# Mutating a nanobody against a DUF732 domain-containing protein

Our target was a DUF732 domain-containing protein: MRRALSAALITLALAGCSAPSQSEPQPTTTESKPAVPKVTEEQSADLLKRISPVAPKFTQEEIATNSRYVCAAILQGGSDKALVATVVKHFNRADDPIADTEAAGVVEAIRANGFCQENGAS

The starting nanobody, numbered sequentially along its chain: EVQLVESGGGVVQPGGSLRLSCAASGSISNVSRMAWYRQAPGKQRELVALISSSGKTYSADSVKGRFTISRVNAKDTVYLQMNSLRPEDTALYYCYMLSAEGGKLRFYWGQGTLVTVSS

Folding the sequences together gives this model.
Amino acid sequence: MRRALSAALITLALAGCSAPSQSEPQPTTTESKPAVPKVTEEQSADLLKRISPVAPKFTQEEIATNSRYVCAAILQGGSDKALVATVVKHFNRADDPIADTEAAGVVEAIRANGFCQENGAS
Amino acid sequence: EVQLVESGGGVVQPGGSLRLSCAASGSISNVSRMAWYRQAPGKQRELVALISSSGKTYSADSVKGRFTISRVNAKDTVYLQMNSLRPEDTALYYCYMLSAEGGKLRFYWGQGTLVTVSS
């Protein structure tokens, strides 16, 4: 039975090729603010090692992603209080609240990791 | 130097129980988290259970409902009650304490206590 295949030629399925698989505007081309450095796999494993003890329910990928948000605050020259608040915002869980002293330790762990450098000096 | 001292490991039959204890040999400033990790032969060390300074607890799915962590803050002591033990619980169990003070994280590890679940 050979008929159904021809119908698939509705090559017009192309009509769907503009489907809204929209990439949100990627800020990879030009942006007014310095780009937050990406975390390499080696750096990601190191962040996991340093941060997992205060954030045990976060995955390696989540820790790397959240560390980039903290890095943005570091590169913007945030005060110690602002940096702590940023860690709390991204690493806090209702079932595992992070204390301010622990959050300060996360900032130091991110600095010690070294991925967070201006101009990609890393 | 402050050291963590574990006790309570041993050999037990499947379905049995053990209680692990761990205490610091001296004072540790601002102990924010206490935990038990384990490492089975040929596997990576894994978190078994953790308890925060507020008393909130977390357990690995593999031990949920069977293991209970508790702490006594005044003595920097942590316990792991292990019930309904299975052969796959056989591992070296490490006590862990985290101090968070002055913007620094300090990690303390015990030497480990062996738990063997064997018929």

Every structure and outcome here reflects how a computer model saw the interface, and none was measured at the bench.

## CDR3 and CDR2

Let's begin in the nanobody's CDR3, with p.Tyr96Ile. The starting design had no reliable placement on the target, so Tyr96 had no assignable contacts. This variant was a better predicted binder and became the working design. Ile96 made no consistent contact, leaving the gain unexplained.

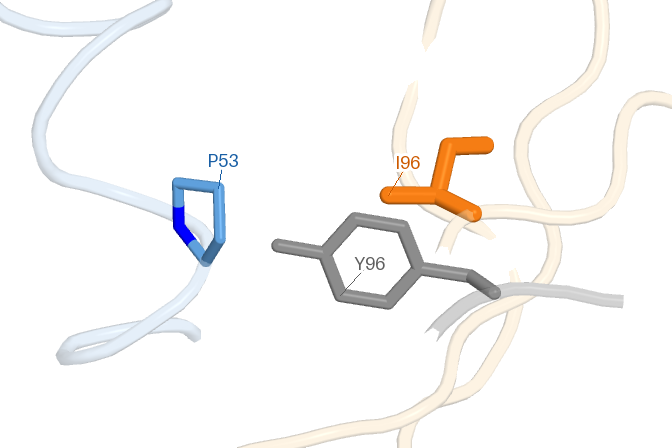
Here is p.Tyr96Ile near target Pro53, with the old side chain gray, the new one orange and the target blue. Dashes in these pictures mark polar contacts in a single prediction; some don't hold up in repeat predictions, and the text doesn't count them.

Next, p.Ser53Arg and p.Ser54Val replaced CDR2 serines that had no lasting hold on the target. The pair gave a better predicted binder, and both were kept. Neither new residue engaged the target consistently, so again the contacts offered no reason.

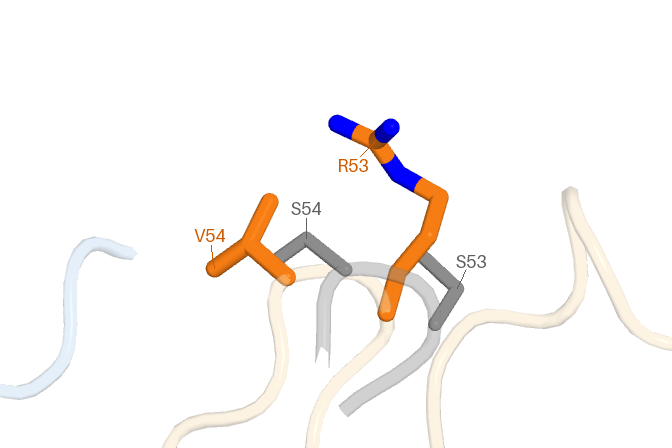
These are p.Ser53Arg and p.Ser54Val, with no target residue near enough to draw.

Back in CDR3, p.Ala100Gly removed a methyl group that rested against target Thr101 and Glu102. The result was a far poorer predicted binder. Gly100 only grazed those residues, although binder Leu105 gained contact with target Glu102. Glycine probably sacrificed a snug fit and loosened the loop.

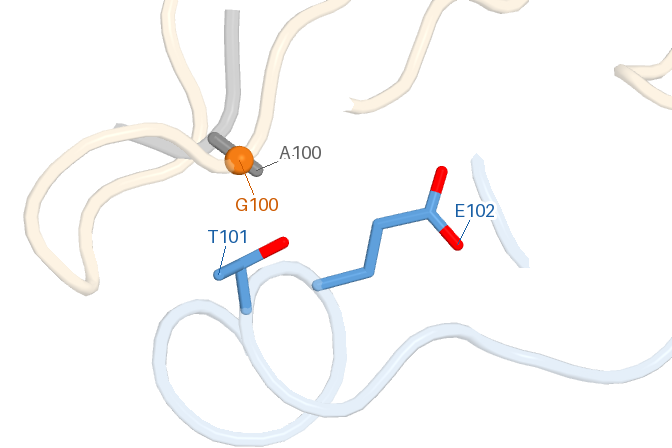
We see p.Ala100Gly beside target Thr101 and Glu102.

## Around the target's acidic residues

The following variant combined p.Ser32Val in CDR1 with p.Lys56Asp in CDR2. Ser32 had hydrogen-bonded to target Glu102, while Lys56 lay against target Asp95. It was a much poorer predicted binder, with no dependable placement. Valine lacks a hydroxyl and aspartate could repel Asp95, so either mutation might have been responsible.

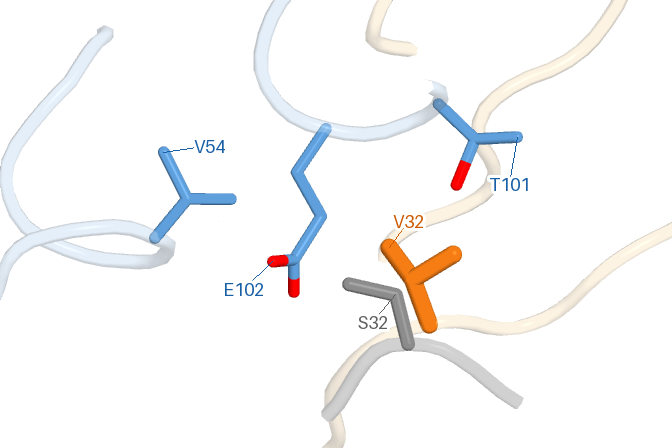
This is p.Ser32Val with target Val54, Thr101 and Glu102.

Then came p.Thr57Tyr in CDR2 and p.Gly103Tyr in CDR3. Thr57 had brushed target Lys57, and Gly103 had skimmed the target helix at Thr101, Ala104, Gly105 and Glu108. A far poorer predicted binder emerged, its position uncertain. Perhaps a ring could not fit so near the helix, though neither mutation was tested alone.

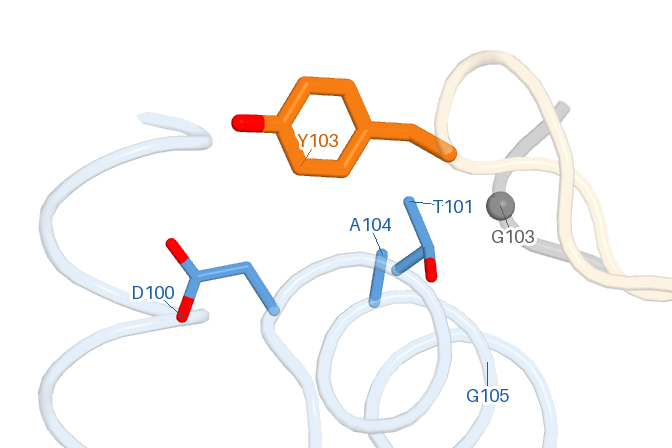
Here p.Gly103Tyr appears with target Asp100, Thr101, Ala104 and Gly105.

## Around target Pro53 and Val54

With p.Ile96Phe, we returned to a CDR3 residue that lacked a regular target partner. Phenylalanine made a better predicted binder and joined the working design. It settled against target Pro53, while binder Leu105 gained contact with target Glu102, and binder Phe107 with target Arg50. Aromatic rings pair well with proline, and this one plausibly reached farther than isoleucine without having to accommodate the original tyrosine's hydroxyl.

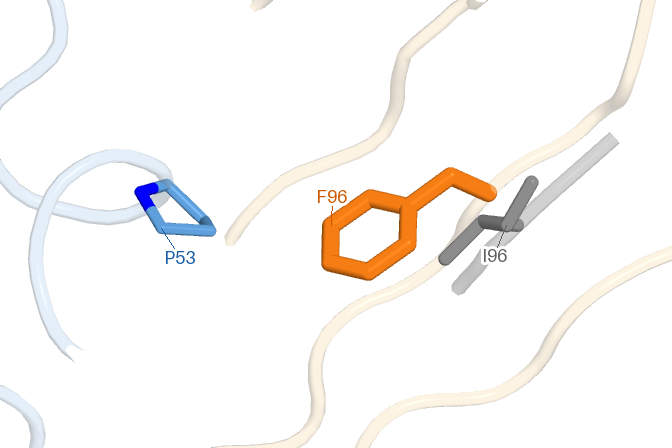
This view shows p.Ile96Phe and target Pro53.

Further along CDR3, p.Leu105Val shortened a side chain nestled against target Val54, Glu102 and Gly105. That alone produced a much poorer predicted binder, which could not be placed reliably. Leucine's length may have been needed to span the two target helices.

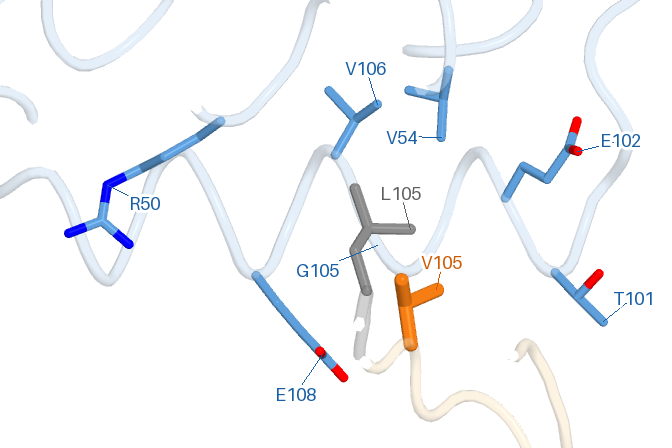
Around p.Leu105Val are target residues including Val54, Glu102 and Gly105.

In CDR1, p.Arg33Tyr replaced an arginine that touched target Val54 and formed salt bridges with target Asp96 and Glu102. This was a far poorer predicted binder, lacking a settled orientation. The likely trouble was a bulky ring, or losing the charge pairing with nothing to compensate.

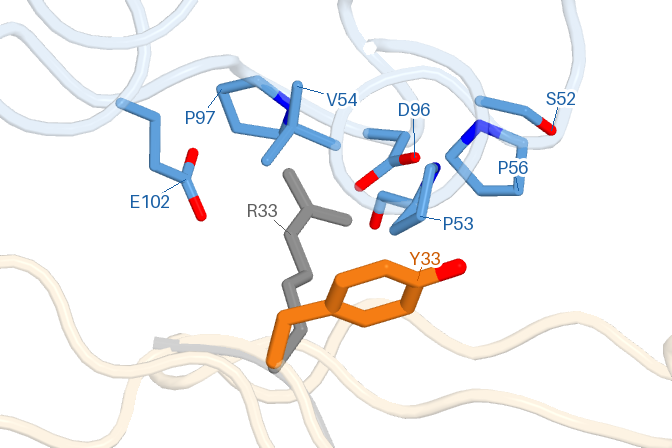
The p.Arg33Tyr variant is laid onto the earlier pose, near target Val54, Asp96 and Glu102.

Three CDR3 mutations arrived together: p.Phe96Tyr, p.Gly103Pro and p.Arg106Tyr. Phe96 had leaned on target Pro53, Gly103 had grazed target Ala104, Gly105 and Glu108, and Arg106 had no stable partner. They yielded a much poorer predicted binder with no trustworthy placement. The restored hydroxyl at 96 or proline's rigid backbone could have contributed.

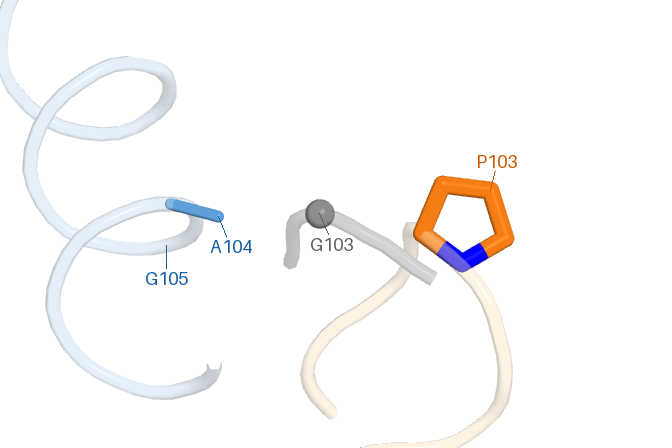
Here p.Gly103Pro is overlaid on the earlier pose, beside target Ala104 and Gly105.

Another variant carried p.Tyr58Glu in CDR2, with p.Ala100Asn and p.Phe107Ile in CDR3. Tyr58 had contacted target Pro56 and Lys57, Ala100 target Thr101 and Glu102, and Phe107 target Arg50 and Pro53. We got a far poorer predicted binder and no clear pose. Losing rings that lay against prolines may have hurt, but the effects could not be separated.

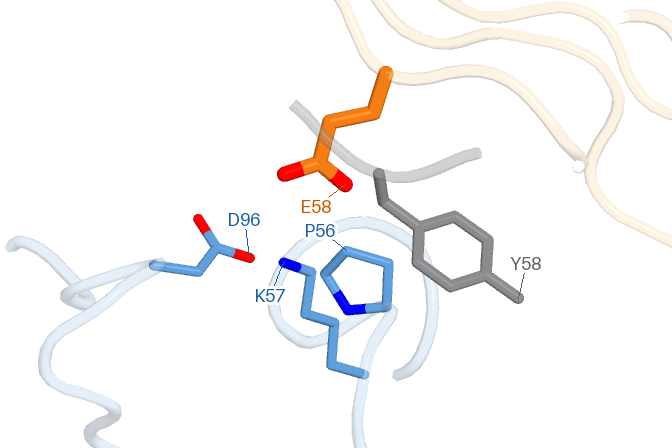
We see p.Tyr58Glu with target Pro56, Lys57 and Asp96.

## Along the target helix from Thr101 to Glu108

On its own, p.Ser32Gly removed the CDR1 side chain that hydrogen-bonded to target Glu102. The variant was a much poorer predicted binder. Gly32 made no persistent contact, binder Leu50 and Leu98 lost target Pro53, and binder Tyr58 lost target Pro56. New contacts, from binder Leu47 to target Pro56 and from binder Lys56 to target Ala94 and Pro97, apparently could not compensate. The serine probably helped align the interface.

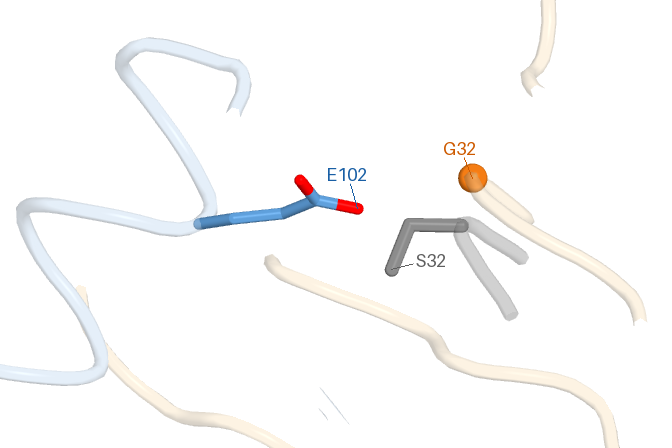
This is p.Ser32Gly next to target Glu102.

In CDR3, p.Phe96Tyr and p.Ala100Gly reappeared alongside p.Lys104Arg. Phe96 had met target Pro53, Ala100 had met target Thr101 and Glu102, and Lys104 had lightly touched target Gly105 and Glu108. The combination was a far poorer predicted binder, without a credible placement. Gly100 had already hurt alone, so this said little about Arg104.

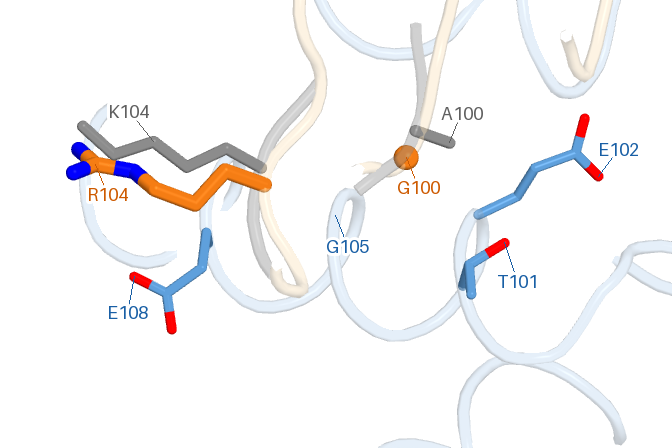
Here are p.Ala100Gly and p.Lys104Arg with target Thr101, Glu102, Gly105 and Glu108.

What about p.Ala100Tyr, which enlarged the residue sitting against target Thr101 and Glu102? It made a much poorer predicted binder. Tyr100 lay against target Thr101, Ala104 and Gly105, but both it and binder Leu105 lost their packing against target Glu102. Taken with glycine, this suggested a space sized for alanine.

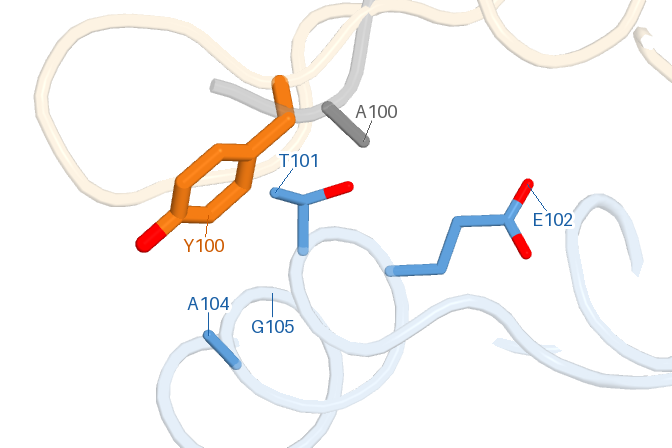
This view shows p.Ala100Tyr with target Thr101, Glu102, Ala104 and Gly105.

## Where CDR1 and CDR3 face both target helices

Next, p.Arg33Val came with p.Leu98Pro and p.Phe107Ile. Arg33 had bridged to target Asp96 and Glu102, Leu98 had covered target Pro53 and Val54, and Phe107 had rested on target Arg50 and Pro53. The outcome was a far poorer predicted binder, docked differently. Val33 touched target Val54 and Glu102, Pro98 moved to target Thr101 and Ala104, and Ile107 to target Asp80. A weaker grip around Pro53 may have allowed the shift.

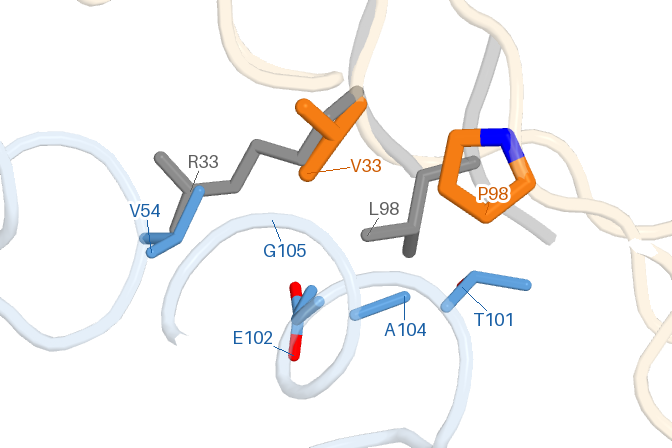
With the old binder laid onto the new pose, p.Arg33Val and p.Leu98Pro appear near target Val54, Thr101, Glu102 and Ala104.

Then p.Arg33Ala came with p.Lys104Leu and p.Phe107Tyr. Again Arg33 had paired with target Asp96 and Glu102, Lys104 had skimmed target Gly105 and Glu108, and Phe107 had touched target Arg50 and Pro53. This was a better predicted binder, and all three were kept. Ala33 only brushed target Pro53, Leu104 pressed against target Glu108, and Tyr107 lay on target Arg50 and hydrogen-bonded to its backbone.

Meanwhile, binder Arg53 gained a salt bridge to target Glu102, contact with target Ala99 and a hydrogen bond to the backbone of target Pro97. It may have taken over Arg33's role, though no single mutation could claim the gain.

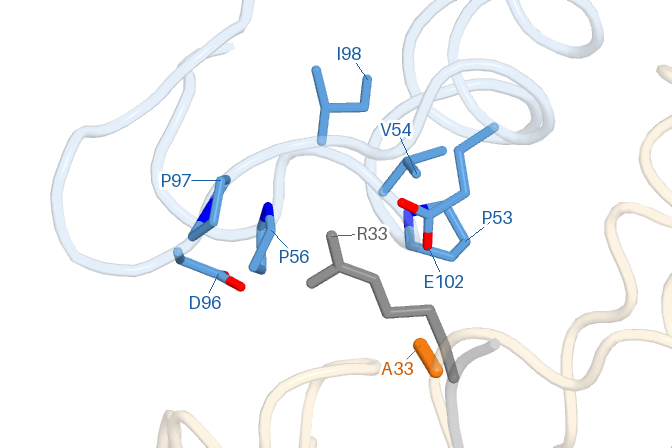
Here is p.Arg33Ala among target residues including Pro53, Val54, Asp96 and Glu102.

## The whole interface

That variant was the best overall, and a far better predicted binder than the start, with a confidently modelled interface. It carried p.Arg33Ala, p.Ser53Arg, p.Ser54Val, p.Tyr96Phe, p.Lys104Leu and p.Phe107Tyr.

Its sequence: EVQLVESGGGVVQPGGSLRLSCAASGSISNVSAMAWYRQAPGKQRELVALISRVGKTYSADSVKGRFTISRVNAKDTVYLQMNSLRPEDTALYYCFMLSAEGGLLRYYWGQGTLVTVSS

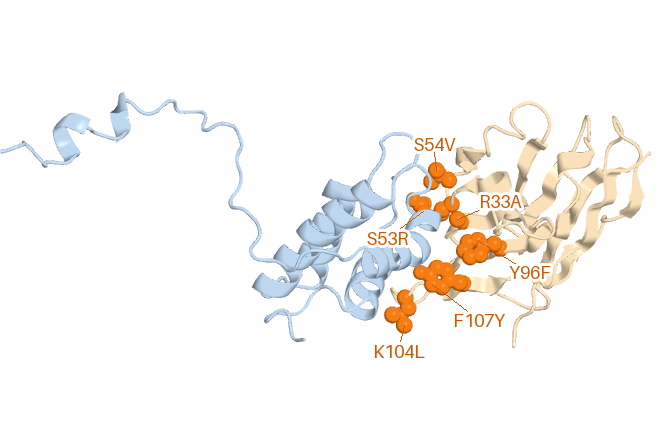
The whole complex shows the target in pale blue and the binder in pale orange, with side chains changed from the start as orange spheres.

So what did this target want? Around its Pro53 and Pro56, the predictions favored hydrophobic and aromatic side chains: binder Leu50, Tyr58, Phe96 and Leu98, with Tyr107 at target Arg50. For target Asp95, Asp96 and Glu102, they favored hydroxyls and positive charges, supplied by binder Ser32, Ser52, Tyr58, Arg53 and Lys56. Along the target helix from Thr101, they favored the binder's small Ala100 and Gly103 beside leucines at 104 and 105.

The clearest predicted things to avoid in the binder were removing Ser32's side chain, shrinking Ala100 or making it bulky, shortening Leu105, and putting tyrosine at 33. New acidic residues in CDR2 and replacements for Gly103 also looked unfavorable, but were only tried alongside other mutations.